User: The target is the YozE SAM-like fold from Sphingobium, and the binder is an antibody Fv with a heavy chain (HC) and a light chain (LC), each numbered sequentially along the chain as shown.
Target sequence: MEHAGPAQFAAGKKPPFGQWLIEQDKRTGAIGDLAKHARADRAFPRNGGVKDVWKRLNSIQVESEIYDAMEEAELDYLAL
Starting binder, our first template: VH: QVQLKESGPGLVAPSQSLSITCTVSGFFGIYSKVNWVRQPPEKGLEWLGMIAYDGSTSYNSALKSRLSITKDNSKSQVFLKMNSLQTDDTARYYCAMEGRYPPLAYWGQGTLVTVSA VL: NIMMTQSPSSLAVSAGEKVTMSCKSSQSLYDEDFDDDSLAWYQQKPGQSPKLLIYWASDRNSGVPDRFTGSGSGTDFTLTINSVQTEDLAVYYCHQTYSGSTFGGGTKLEIK
Structures and binding outcomes alike are computed here; none of them has been measured. First variant: LC D33S, in CDR-L1. Is this change harmful or helpful to the complex with the target?

Advisor: Neither; it is predicted to be roughly neutral, so the template stays as it is. LC Asp33 has no steady contact with the target, and Ser33 has none either. The model does lose some packing of nearby LC Asp36 on target Lys51, with no clear effect on the outcome. The likely reason is simply that position 33 sits off the interface, so giving up its negative charge costs little.

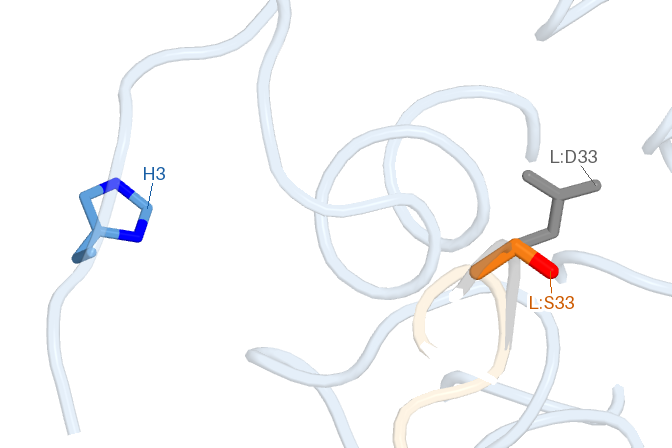
Close-up of LC D33S, with the old side chain in gray, the new one in orange and the target's His3 in blue. These views use one predicted model apiece and draw its polar contacts as dashes; only those that persist from model to model count as bonds in the text.

User: Next is HC P102L, in CDR-H3. Could it give the binder a tighter hold on the target?

Advisor: Yes, a much tighter hold is predicted, and Leu102 goes into the template. Both Pro102 and Leu102 pack on target Asn58, so that contact isn't what separates them. What is new is next door: the backbone of HC Arg100 now hydrogen-bonds to Asn58. Two light-chain contacts disappear, Asp36 packing on Lys51 and the Ser62 hydrogen bond to Gln61, yet the prediction still improves. Proline's ring restricts the backbone, so leucine may let the loop settle better against the target.

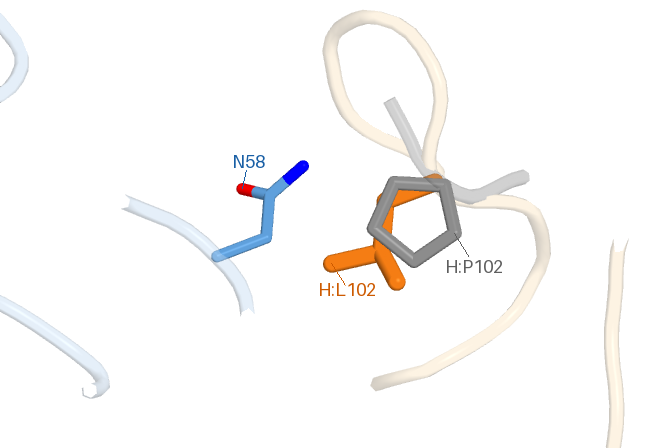
Close-up of HC P102L beside the target's Asn58.

User: Now a double variant on that template: HC I30R in CDR-H1 together with HC L102I in CDR-H3. If we swap both in, does the binder hold onto the target any differently?

Advisor: Yes, it is predicted to lose some hold, so neither change is kept. Ile30 packs on target Glu71 and Leu75, and its backbone hydrogen-bonds to Glu71. Arg30 keeps the backbone bond and adds a salt bridge with Glu71, but it no longer packs on Leu75. Ile102 still packs on Asn58, as Leu102 did. Elsewhere, the backbone of HC Phe27 gains a hydrogen bond to Ser64 while that of HC Tyr31 loses its bond to Glu71. Perhaps the new charge pair doesn't repay the lost greasy contact with Leu75, but with two changes made at once, the blame can't be assigned.

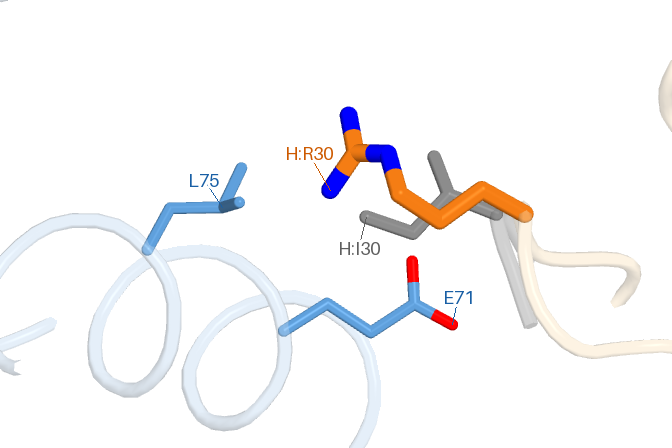
Close-up of HC I30R, with the target's Glu71 and Leu75.

User: I'm deciding whether to order the HC F27V variant, a change at the start of CDR-H1. Does it bind the target better or worse than the template?

Advisor: Worse; binding is predicted to drop, and Phe27 stays. The phenylalanine lies across four target residues: Ser64, Tyr67, Asp68 and Glu71. Valine reaches only Ser64, and the HC Tyr31 backbone also loses its hydrogen bond to Glu71. Valine is smaller and has no aromatic ring, which probably leaves much of that surface uncovered.

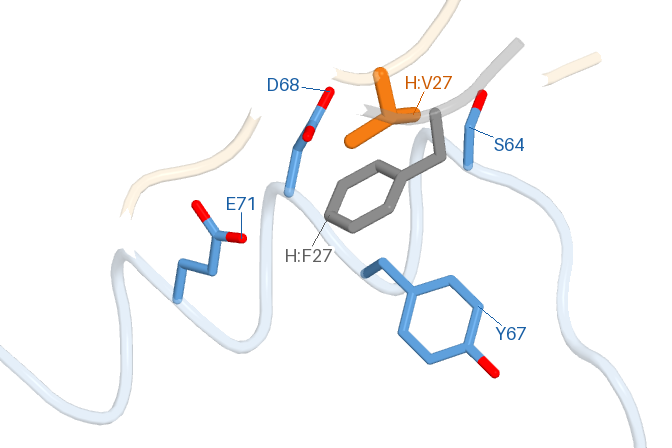
Close-up of HC F27V, with the target's Ser64, Tyr67, Asp68 and Glu71.

User: Thinking about HC F27I plus HC I30N, both in CDR-H1. Worth it?

Advisor: Probably not; binding is predicted to fall a long way, and the template is unchanged. It starts with Phe27 spread over Ser64, Tyr67, Asp68 and Glu71, and with Ile30 against Glu71 and Leu75. With both replaced, the model can't settle on a reliable way for the binder to sit, so there are no new contacts to compare. One plausible reading is that the pair gives up an aromatic ring and a greasy side chain in the same loop. How much each change contributes is unknown.

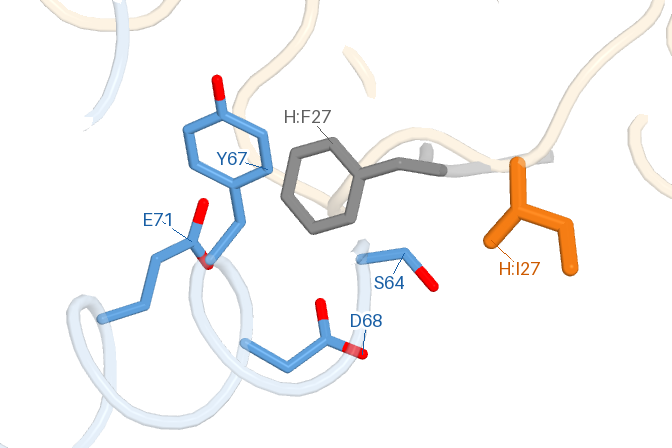
Close-up of HC F27I, with the target's Ser64, Tyr67, Asp68 and Glu71.

User: Staying in CDR-H1, take HC Y31H. Harmful or helpful to the complex?

Advisor: Harmful, by the prediction, so Tyr31 remains. Tyr31 packs on target Trp54, Glu71 and Glu74, hydrogen-bonds to Glu74 through its side chain, and bonds to Glu71 through its backbone. His31 keeps the Glu74 hydrogen bond and the packing on Trp54 and Glu71, but loses the packing on Glu74 and the backbone bond. Histidine is aromatic and polar too, only smaller, which may be why it does part of the job and not all of it.

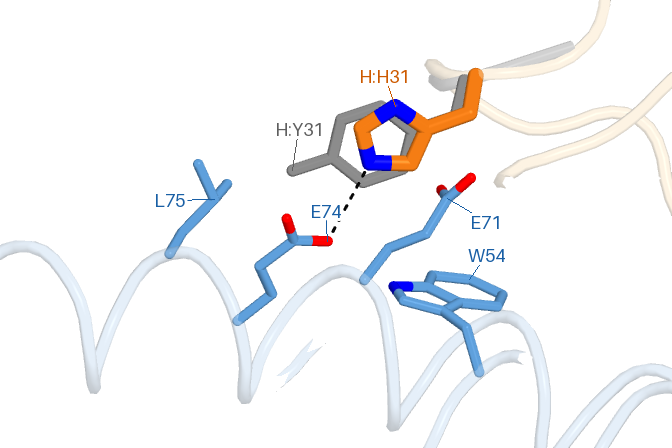
Close-up of HC Y31H, with the target's Trp54, Glu71, Glu74 and Leu75.

User: Another pair: HC G26L, at the edge of CDR-H1, with HC Y101T in CDR-H3. Could this variant give the binder a tighter hold?

Advisor: No, a far looser hold is predicted, and both changes are dropped. Gly26 only grazes target Ser64, whereas Tyr101 packs on Lys51 and Trp54. The model finds no dependable placement for the variant. Threonine has no ring to lay against Trp54, which may be a large part of the loss, but the bulkier Leu26 arrives at the same time and could share the blame.

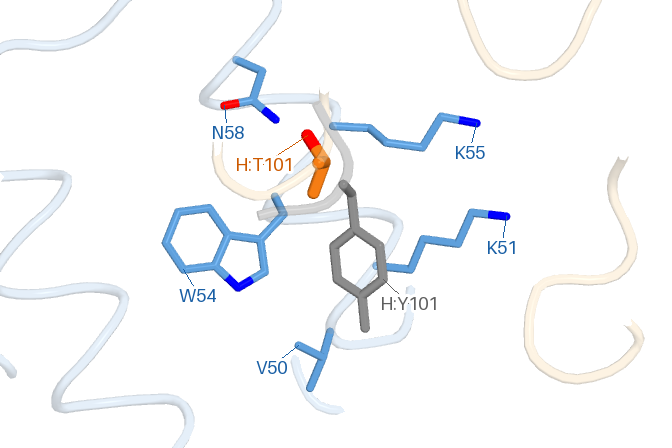
Close-up of HC Y101T, with the variant laid onto the earlier design's pose and the target's Val50, Lys51, Trp54, Lys55 and Asn58 shown.

User: What about HC R100Q with HC Y101W, neighbors in CDR-H3? Does the binder hold on any differently with both swapped in?

Advisor: Yes, it is predicted to lose its hold badly, so the template keeps Arg100 and Tyr101. Arg100 packs on target Trp54, forms a salt bridge with Glu74 and bonds to Asn58 through its backbone; Tyr101 packs on Lys51 and Trp54. No trustworthy pose emerges for the variant. Glutamine is uncharged and can't make that salt bridge, a likely cost, though the larger Trp101 may matter as well.

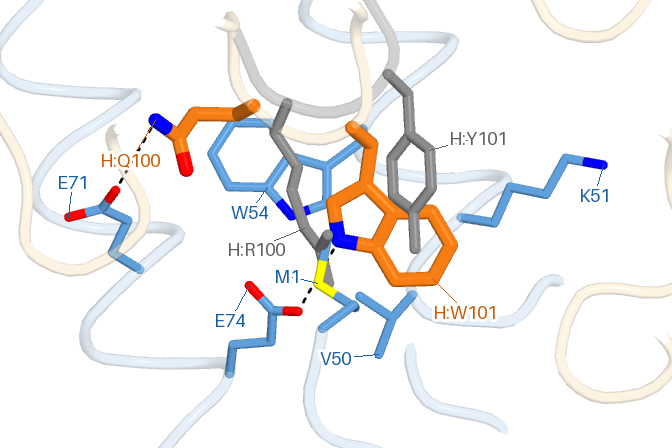
Close-up of HC Y101W and R100Q, with the target's Met1, Val50, Lys51, Trp54, Glu71 and Glu74.

User: Back to position 31, this time HC Y31R. If I ordered it, would it bind better or worse than the template?

Advisor: Much worse, according to the prediction, and Tyr31 stays again. On charge alone, arginine looks reasonable here, since target Glu71 and Glu74 are both acidic. Yet the model no longer places the binder with any confidence. Arginine lacks the aromatic ring that Tyr31 sets against Trp54, and its charge doesn't seem to make up for that.

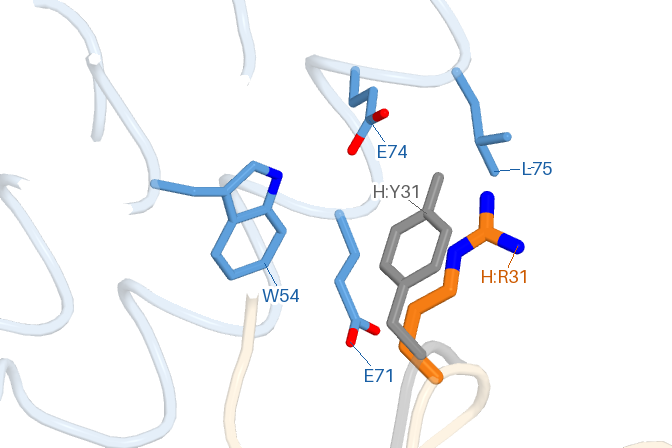
Close-up of HC Y31R, with the variant laid onto the earlier design's pose and the target's Trp54, Glu71, Glu74 and Leu75 shown.

User: HC K33A, also in CDR-H1. Worth it?

Advisor: Probably not; a fall in binding is predicted, and Lys33 is retained. The contacts don't say why. Lys33 has no steady contact with the target, and neither does Ala33. Alanine removes a long, positively charged side chain, so the effect may be indirect, but nothing in the model pins it down.

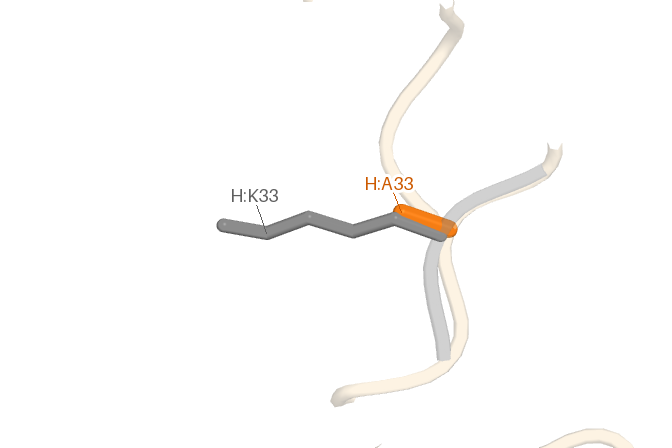
Close-up of HC K33A, where no target residue is near enough to be drawn.

User: Then HC R100W in CDR-H3, on its own. Harmful or helpful?

Advisor: Harmful, and strongly so in the prediction; Arg100 stays. The arginine combines packing on target Trp54 with a salt bridge to Glu74, plus its backbone bond to Asn58. With Trp100 the model loses any clear pose. Tryptophan could offer an aromatic surface but has no positive charge for Glu74, and that is the probable weakness.

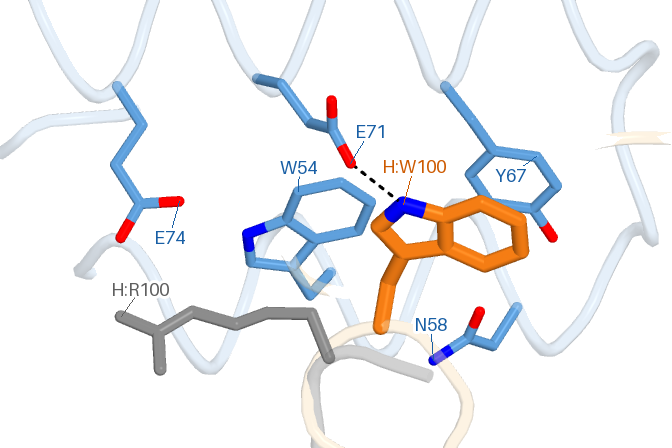
Close-up of HC R100W, with the target's Trp54, Asn58, Tyr67, Glu71 and Glu74.

User: Next, HC F27Y in CDR-H1 together with HC Y101F in CDR-H3. Could this pair tighten the hold?

Advisor: Yes, a tighter hold is predicted, and both changes join the template. Tyr27 still packs on target Ser64, Tyr67 and Glu71; it gives up Asp68 but gains a hydrogen bond to Glu71. Phe101 keeps Lys51 and Trp54 and adds Val50. LC Trp56 also packs on Lys51 now, while the HC Tyr31 backbone loses its bond to Glu71. It seems fitting that the hydroxyl sits near an acidic residue and the plain ring near greasy Val50, but the two changes were never separated, so the credit is shared.

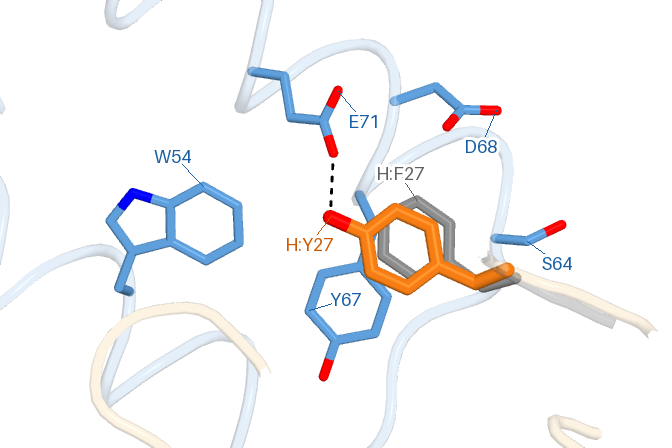
Close-up of HC F27Y, with the target's Trp54, Ser64, Tyr67, Asp68 and Glu71.

User: On the updated template, HC F101W in CDR-H3 with LC D36Q in CDR-L1. Does the binder hold on any differently?

Advisor: Yes, it is predicted to lose much of its hold, so neither is adopted. Trp101 still packs on target Lys51 and Trp54 but drops Val50. LC Asp36 has salt bridges with Lys51 and Lys55; Gln36 manages only a hydrogen bond to Lys51. Swapping a negative charge for a neutral side chain between two lysines is a likely cost, though the share owed to Trp101 is unclear.

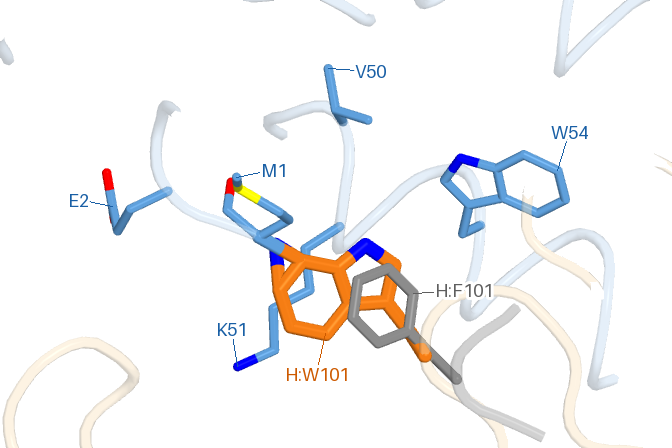
Close-up of HC F101W, with the target's Met1, Glu2, Val50, Lys51 and Trp54.

User: I'm weighing an order for HC G29H, in CDR-H1. Better or worse than the template?

Advisor: Much worse; a large drop in binding is predicted, and Gly29 stays. Oddly, the contact itself grows: Gly29 only brushes target Glu71, while His29 packs on it. So the listed contacts don't explain the result. Glycine has no side chain, and it may be that this spot has little room for one.

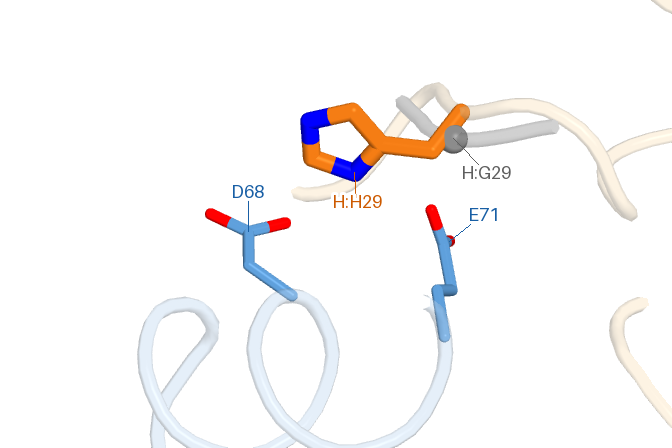
Close-up of HC G29H, with the target's Asp68 and Glu71.

User: Thinking about LC F34D, in CDR-L1. Worth it?

Advisor: Probably, yes. A gain in binding is predicted, and Asp34 enters the template. The contacts look the same on paper: Phe34 and Asp34 each pack on target Lys51, and each bonds to it through the backbone. The difference may be charge, since a negative side chain suits a positive lysine better than a greasy ring does, though the model shows no salt bridge from Asp34.

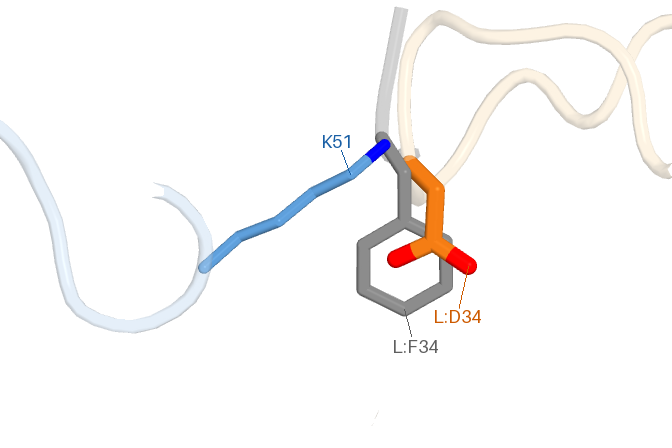
Close-up of LC F34D beside the target's Lys51.

User: One more pair in CDR-H3: HC F101W with HC L102P. Harmful or helpful?

Advisor: Harmful, with a large loss predicted, so the template stands. Trp101 keeps Lys51 and Trp54, loses Val50, and gains a backbone hydrogen bond to Asn58. Pro102 still packs on Asn58, but the Arg100 backbone bond to Asn58 goes, as does LC Ser62's packing on Gln61. Proline's stiffer backbone may be what disturbs Arg100, yet the two changes can't be told apart here.

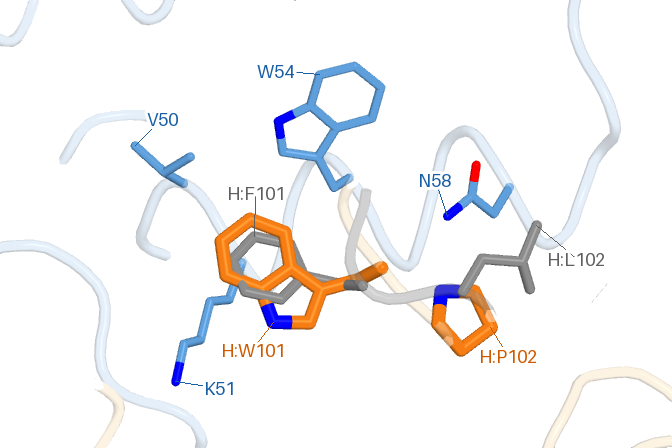
Close-up of HC F101W and L102P, with the target's Val50, Lys51, Trp54 and Asn58.

User: So which design comes out best overall?

Advisor: The last template does, carrying HC F27Y, Y101F and P102L and LC F34D. It is predicted to bind far better than the starting binder, though whether it really binds is unknown.
Best design: VH: QVQLKESGPGLVAPSQSLSITCTVSGYFGIYSKVNWVRQPPEKGLEWLGMIAYDGSTSYNSALKSRLSITKDNSKSQVFLKMNSLQTDDTARYYCAMEGRFLPLAYWGQGTLVTVSA VL: NIMMTQSPSSLAVSAGEKVTMSCKSSQSLYDEDDDDDSLAWYQQKPGQSPKLLIYWASDRNSGVPDRFTGSGSGTDFTLTINSVQTEDLAVYYCHQTYSGSTFGGGTKLEIK

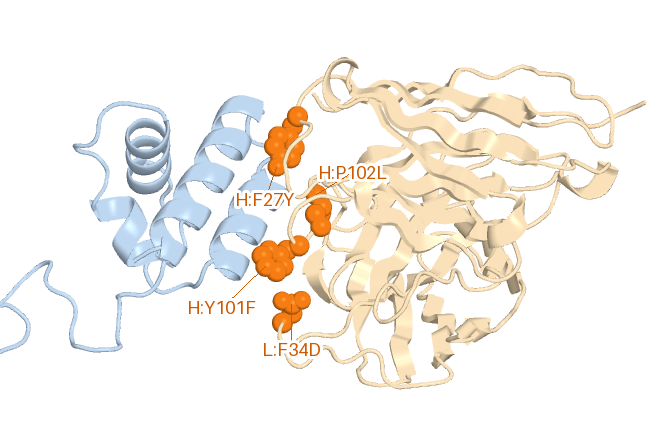
The whole final complex, with the target in pale blue, the binder in pale orange and the side chains that differ from the start as orange spheres.

User: What does this target want from a binder, then?

Advisor: The predictions favor a heavy chain that sets aromatic rings and one positive charge against the target's helices, and a light chain that brings negative charge to its lysines.

In CDR-H1, position 27 wants a large aromatic side chain over Ser64, Tyr67 and Glu71; valine falls short. Position 31 wants tyrosine, which serves Trp54, Glu71 and Glu74 together, where histidine is weaker and arginine much weaker. Ile30 is best left greasy, though both polar replacements were tried only alongside other changes. Keep Gly29 free of a histidine, and keep Lys33 even though its role is unexplained.

In CDR-H3, Arg100 pairs with Glu74 and packs on Trp54, and both replacements without its charge fare badly, one of them alongside a second change. Position 101 appears to suit phenylalanine or tyrosine; threonine and tryptophan appear only in poor pairs, so that lesson is tentative. Leucine at 102 is clearly favored over proline.

On the light chain, Asp34 and Asp36 face Lys51, and Asp59 forms a salt bridge with Lys55. Acidic side chains look right here, and the one attempt to neutralize Asp36 came with a large predicted loss, though not on its own. Asp33, off the interface, matters little.